How does a small helical protein grip a surface crowded with carboxylates? Acidic side chains are costly to take out of water, so a binder must offer them polar partners while covering whatever nonpolar surface lies between. Our target, an ArsR family transcriptional regulator from Halobacteria, poses this problem across a site that is part helix and part loop.

Target sequence: MPTEIKRDGPENDDAYSDDAPLTHVFGESGKVKILSALLSERDHDLTISDIHKISGVARSTVYENIGELQEMGLVVKTRERGGSQMYQINTDNEIVDHISKVEELAFERLLELER

Starting binder, a 94-residue minibinder: SEEKLRRAQELKAEAAEIFRETRNGKPAYDPEVVDRIIERAKELRAESPELKDALDNLIEDLELAKAGKIVLSAGEIHRPIFYLKQVIKKLEAQ

Structure prediction before any mutation:
């Protein structure tokens, strides 16, 4: 079972996706932040509420974008839990494999720049 | 406060080394490094209640990886770095 998500800081202004490697490369679009959130929790499926908290993207924007990410095969529906649909990054998709490599390389560069 | 900042920066450097070792074909993490990060994060958490949320997230990810319940990949190694950046940011504000 996925663990309960507590990704907010005390001031609730530091969402994971705001500083994620893909955001540094491509900018702050809702899709980029949603993908970053799902990639950061690739071993778990997530509710819309989880995605909102990790990505910093408003719930309405998550609803608007998640369908298109599914159509591209990047995100899959997994199960329902307590009436909430769960979603997970699709690690069987070659596009996701390449996005993950971009993420890895961007992270390496960010580490170099923080020296 | 300067001591806590130095300790947090040292933890971040150790986490970054996990990433570099993964790139060089080694396991995704060294269990001894992970144990040391968890121990020091718990000490810092006990001393600094204001850091609890970020340190809880860090410790939870590392404990799950030790238990084999998640696999630290390059993208997941960034999560520990992100939490440590939040800790450092809060300490710098003090």
């Amino acid at each position: 079972m996925p663990t309960e998500i507590k990704r907010d800081g005390p001031e609730n202004d530091d969402a994971y996706s705001d500083d994620a490697p893909l955001t540094h490369v491509f900018g702050e679009s809702g899709k980029v932040k949603i993908l970053s959130a799902l990639l950061s929790e690739r071993d778990h499926d997530l509710t819309i509420s989880d995605i909102h908290k990790i990505s910093g993207v408003a719930r309405s924007t998550v609803y608007e974008n998640i369908g298109e990410l599914q159509e591209m095969g990047l995100v899959v529906k997994t199960r329902e839990r307590g009436g909430s649909q769960m979603y997970q990054i699709n690690t069987d998709n070659e596009i996701v494999d390449h996005i993950s490599k971009v993420e890895e390389l961007a992270f390496e560069r960010l580490l170099e720049l923080e020296r | 406060s300067e001591e806590k900042l130095r300790r947090a920066q040292e933890l971040k450097a150790e986490a970054a080394e996990i990433f570099r070792e993964t790139r060089n074909g080694k396991p995704a993490y060294d269990p001894e490094v992970v144990d040391r990060i968890i121990e020091r994060a718990k000490e810092l958490r006990a001393e600094s209640p204001e850091l609890k949320d970020a340190l809880d997230n860090l410790i939870e990810d590392l404990e799950l990886a030790k238990a084999g319940k998640i696999v630290l990949s390059a993208g997941e190694i960034h999560r520990p770095i992100f939490y440590l950046k939040q800790v450092i940011k809060k300490l710098e504000a003090q």

All structures and binding outcomes here are computed, not measured.

At the start, binder helix 1 lies against target F107 and L111, helix 3 meets the target's N-terminal loop, and helix 4 reaches target Y16 and the stretch from S40 to D43. Each step swaps binder residues in the incumbent, the best design so far.

## Step 1: D53N

If D53N is engineered into this binder, the target is predicted to find it an unchanged partner. This helix 3 position only grazes target K6, D8 and G9, as either acid or amide. Removing a charge so loosely engaged probably matters little, and the incumbent stays.

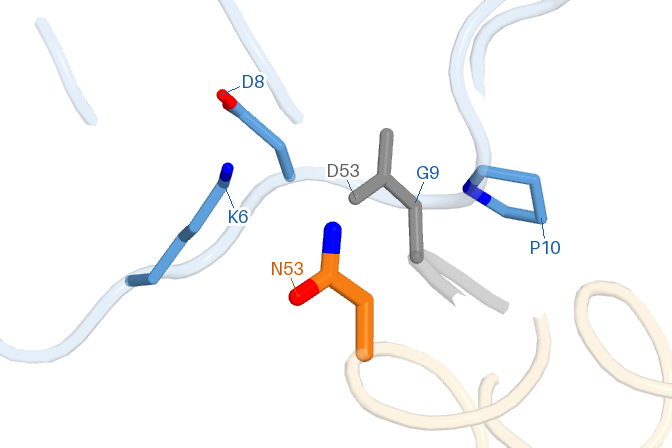
D53N beside target K6, D8, G9 and P10, with the old side chain gray, the new one orange and target residues blue. In every panel, a dashed line is a polar contact in that particular model; only those that persist from model to model count as bonds in the text.

## Step 2: F82W

Introducing F82W is expected to leave binding intact. On helix 4, tryptophan rests against target A15, Y16 and D19, just as phenylalanine does. The larger ring finds no new partner and is not kept.

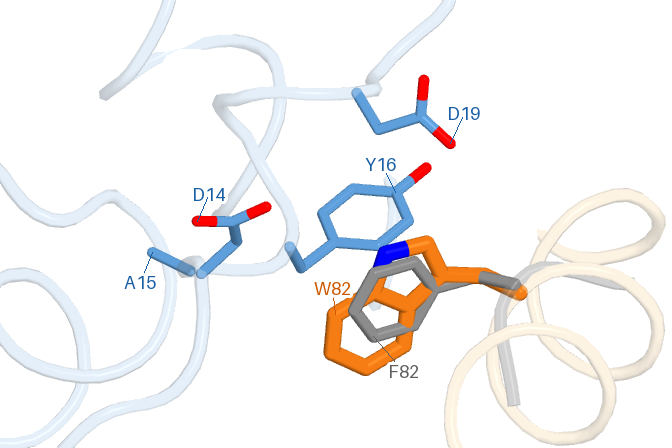
F82W with target D14, A15, Y16 and D19.

## Step 3: F19Y/E76L

The complex bearing F19Y/E76L is predicted to be about as tight as the incumbent's. On helix 1, tyrosine retains the packing against target F107, E108 and L111 and hydrogen-bonds to the E104 backbone. On helix 4, leucine trades contact with target R42 for S40 and removes a like charge near D43. The effects may be small or may cancel, and neither swap is kept.

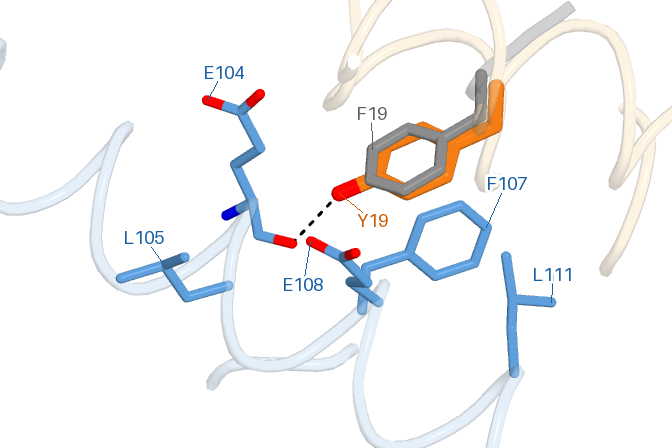
F19Y with target E104, L105, F107, E108 and L111.

## Step 4: E60N

With E60N, the target should find an unchanged partner, according to the prediction. The helix 3 glutamate leans on target T3, whereas asparagine touches I5 and hydrogen-bonds to the E4 backbone. Binder V71 and Q86 lose their hydrogen bonds, perhaps offsetting that gain. The incumbent stays.

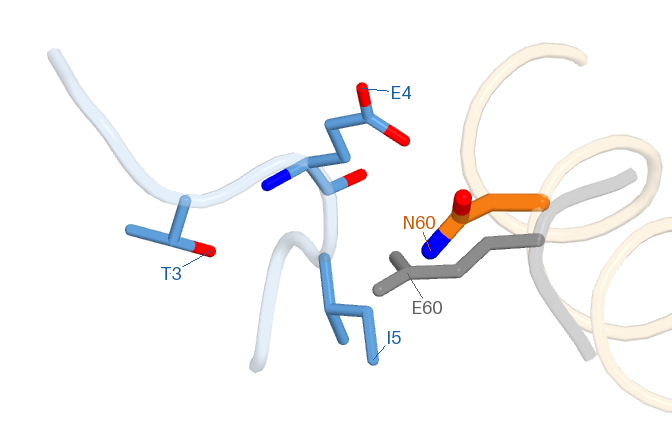
E60N with target T3, E4 and I5.

## Step 5: F82L

Introducing F82L is predicted to lower binding. Phenylalanine lies against target A15, Y16 and D19, but the leucine variant yields no reliable arrangement to inspect. Since tryptophan is tolerated, we infer that this patch prefers a flat aromatic face to a branched chain. We keep phenylalanine.

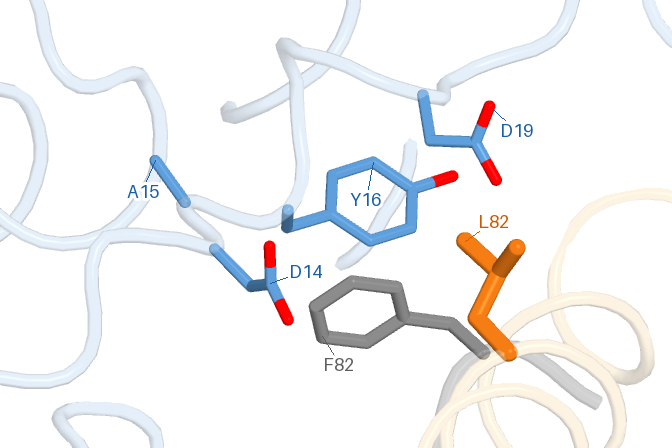
F82L with target D14, A15, Y16 and D19.

## Step 6: D53N/E60W

The complex bearing D53N/E60W is computed to be tighter than the incumbent's. Where glutamate touches only target T3, the indole spreads across M1, P2, E4 and I5, and neighboring helix 3 residues join in against M1 and P2. Binder N53 now hydrogen-bonds to the target D8 backbone.

Because D53N alone changes little, the tryptophan's broad nonpolar surface is the likelier cause, though the swaps may cooperate. Both are carried forward.

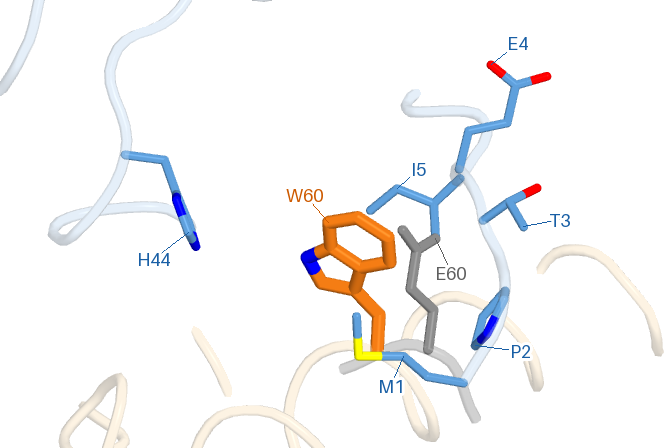
E60W with target M1, P2, T3, E4, I5 and H44.

## Step 7: S73G

If S73G is engineered in, the target is predicted to find a tighter partner. In the loop before helix 4, serine just brushes target L39 and R42, and glycine brushes only R42. The notable change is nearby, where binder E76 gains a salt bridge to target R42 and a hydrogen bond to its backbone. Glycine may supply the room or flexibility for that pairing. It joins the incumbent.

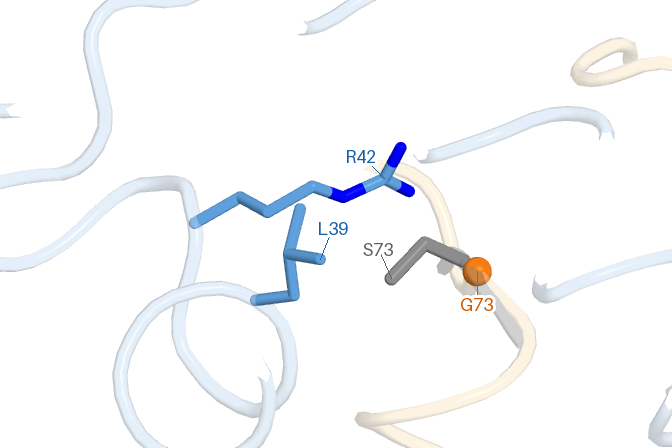
S73G with target L39 and R42.

## Step 8: F19W

Introducing F19W is predicted to raise binding. Tryptophan meets the same target residues as phenylalanine: E104, F107, E108 and L111. The partners alone do not explain the gain, but a wider ring plausibly covers this helical face more fully. The swap is carried forward.

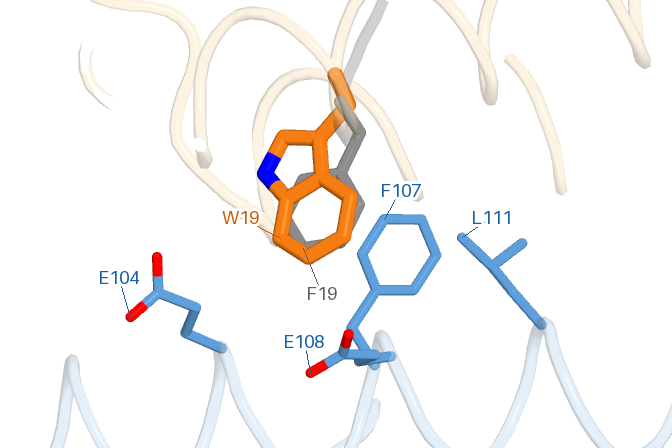
F19W with target E104, F107, E108 and L111.

## Step 9: N57S/Y83E

The complex bearing N57S/Y83E is expected to be far looser than the incumbent's. In the incumbent, N57 on helix 3 hydrogen-bonds to the target K6 backbone. Y83 on helix 4 bonds to the target R7 backbone and lies against D8, G9, P10 and Y16.

The variant has no dependable modelled placement. Serine may be too short, and glutamate replaces a ring with a charge beside target D8, but we cannot divide the blame. Both are discarded.

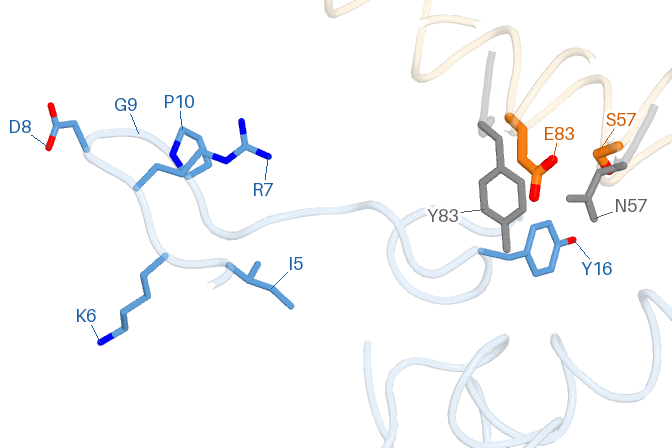
N57S/Y83E with target I5 through P10 and Y16.

## Step 10: L64E

Given L64E, the target is predicted to find an unchanged partner. This helix 3 position gives up packing on target M1 for a hydrogen bond to H44, while binder W60 leaves target P2. The exchange appears roughly even, so leucine stays.

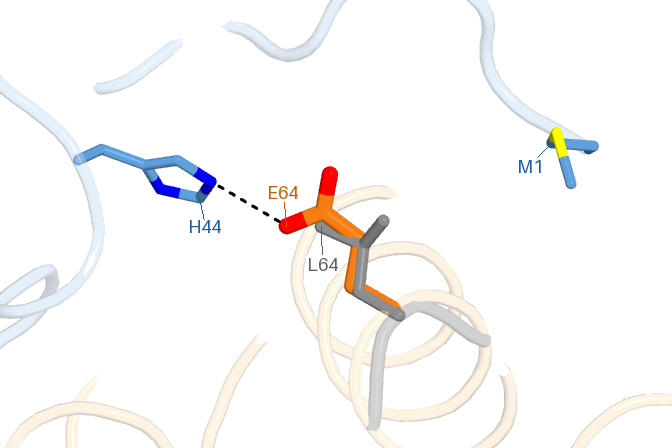
L64E with target M1 and H44.

## Step 11: A54L/N57H

Introducing A54L/N57H is predicted to lower binding sharply. On helix 3, leucine reaches target P10, where alanine has no lasting contact. Histidine replaces the bond to the target K6 backbone with one to D8 and presses against K6, G9 and P10. The binder shifts, and its N53 loses the target D8 backbone. The added bulk may displace an existing fit, and neither swap is kept.

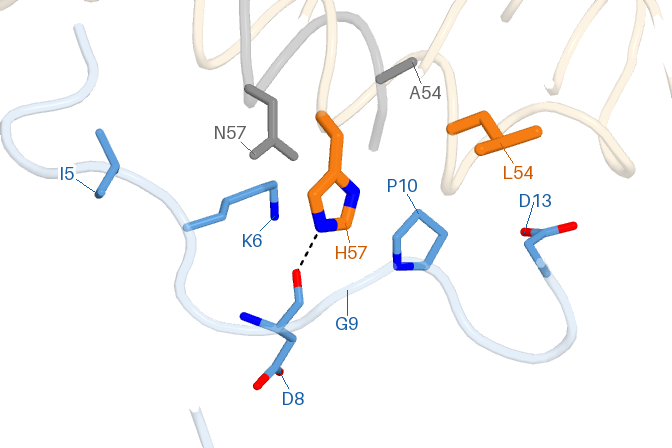
A54L/N57H with target I5, K6, D8, G9, P10 and D13.

## Step 12: N57E/E76A

The complex bearing N57E/E76A is computed to be far looser than the incumbent's. Glutamate at 57 scarcely reaches target K6 and, unlike asparagine, cannot donate a side-chain hydrogen bond. Alanine at 76 abandons target S40 and R42, salt bridge included. Either loss could matter, and the incumbent stands.

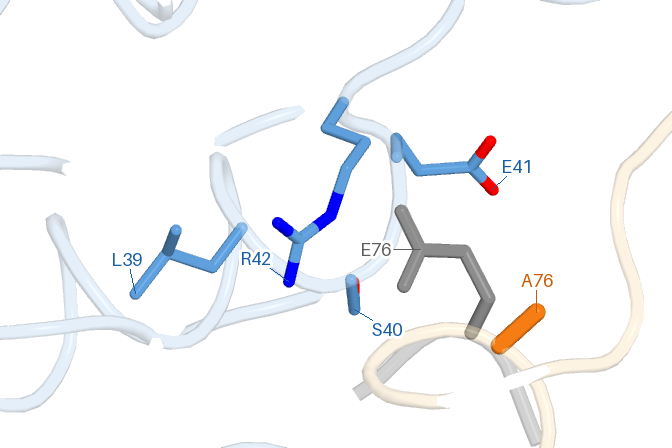
E76A with target L39, S40, E41 and R42.

## Step 13: I70L/Q86A

If I70L/Q86A is engineered in, the target is predicted to find a much looser partner. The loop isoleucine rests on target D43, which leucine only skims. Alanine on helix 4 gives up glutamine's faint contact with target P10 and D14. These local changes hardly explain so large a drop, although binder N53 and N57 also lose their bonds to the target backbone. Both swaps are dropped.

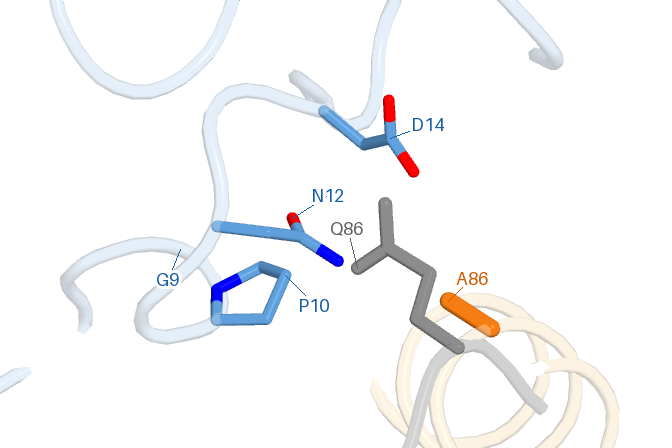
Q86A with target G9, P10, N12 and D14.

## Step 14: R23Q/I81Y

Introducing R23Q/I81Y is expected to lower binding. Arginine on helix 1 forms salt bridges with target E104 and E108, whereas neutral glutamine merely rests on E104. On helix 4, isoleucine grazes target F107, while tyrosine reaches L111 and E114 and hydrogen-bonds to the latter. Lost charge pairing may outweigh that gain, but neither swap is tested alone. The incumbent stays.

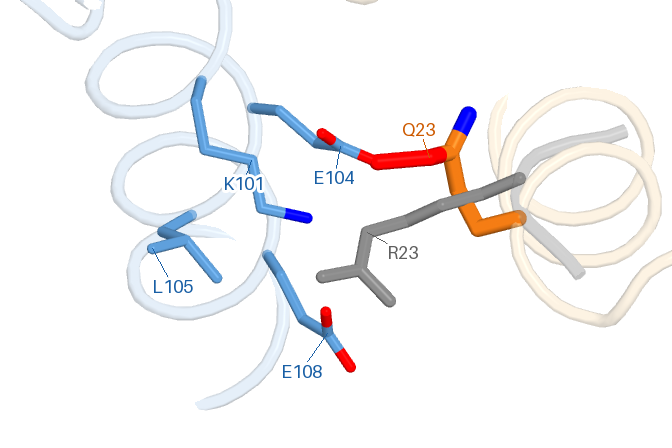
R23Q with target K101, E104, L105 and E108.

## Step 15: E76T

The complex bearing E76T is predicted to be far looser than the incumbent's. Short, uncharged threonine only brushes target S40, R42 and D43, losing glutamate's salt bridge and hydrogen bond to R42. Binder N53 and N57 also release the target backbone.

Recall that leucine is tolerated here in step 3, alongside F19Y and before the salt bridge forms. Glutamate's value therefore seems to depend on the arrangement that comes with G73. We keep E76.

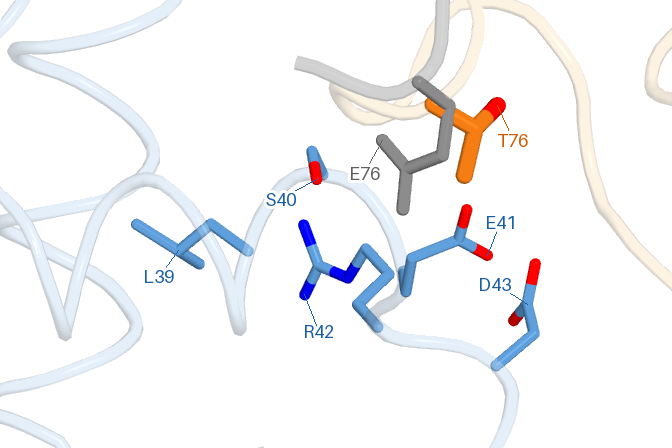
E76T with target L39 through D43.

## Step 16: V33K/F82Y

With V33K/F82Y engineered in, the target is predicted to find a tighter partner. Position 33 on helix 2 has no sustained target contact as either residue. Tyrosine keeps the ring against target Y16 and D19, loses D14 and shows no new hydrogen bond. Lysine might suit an acidic target at long range, but the contacts neither explain the gain nor assign it to one swap. Both are carried forward.

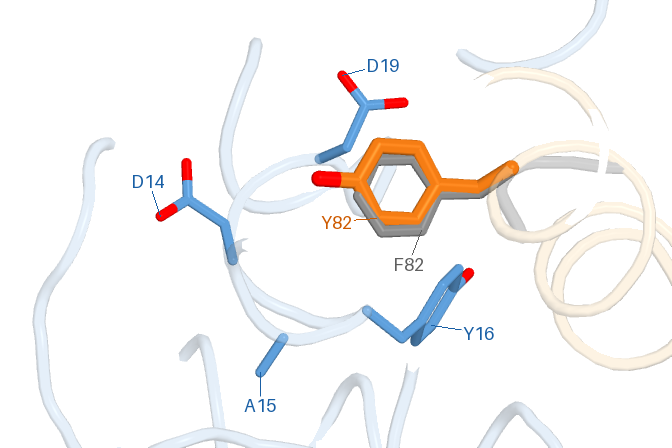
F82Y with target D14, A15, Y16 and D19.

## What the target asks of a binder

The best design carries F19W/V33K/D53N/E60W/S73G/F82Y and is predicted to bind far better than the start.

Final sequence: SEEKLRRAQELKAEAAEIWRETRNGKPAYDPEKVDRIIERAKELRAESPELKNALDNLIWDLELAKAGKIVLGAGEIHRPIYYLKQVIKKLEAQ

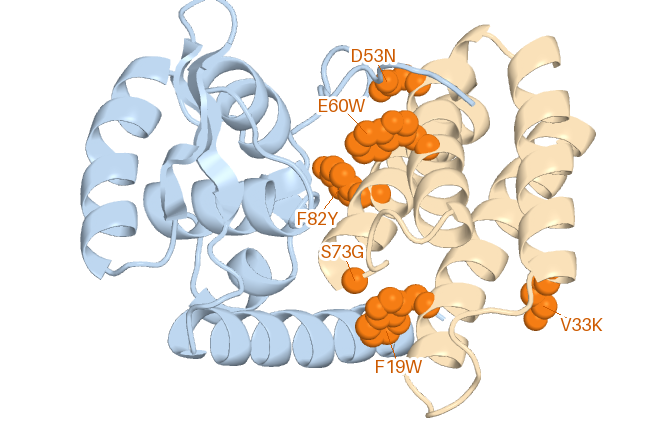
The final complex, with the target pale blue, the binder pale orange and side chains that differ from the start as orange spheres.

The predictions favor broad aromatic side chains: binder W19 on target F107 and L111, W60 among target P2, I5, E41 and H44, and a ring at 82 against target Y16 and D19. Along the target's N-terminal loop, they favor retaining binder N53, N57 and Y83, which hydrogen-bond to its backbone, although the evidence for their value comes from paired swaps.

Charges appear most useful where they have a definite partner. Binder R23 pairs with target E104 and E108, and binder E76, with glycine at 73, pairs with target R42. Binder H78 and R79 also hold the center of the modelled interface, near target Y16, but remain untested.

The predictions argue against leucine at 82, short side chains at 76 once its salt bridge has formed, added bulk at 54 and 57 together, and the paired swaps I70L/Q86A, N57S/Y83E and R23Q/I81Y. They favor covering the target's nonpolar patches while preserving the polar contacts around them.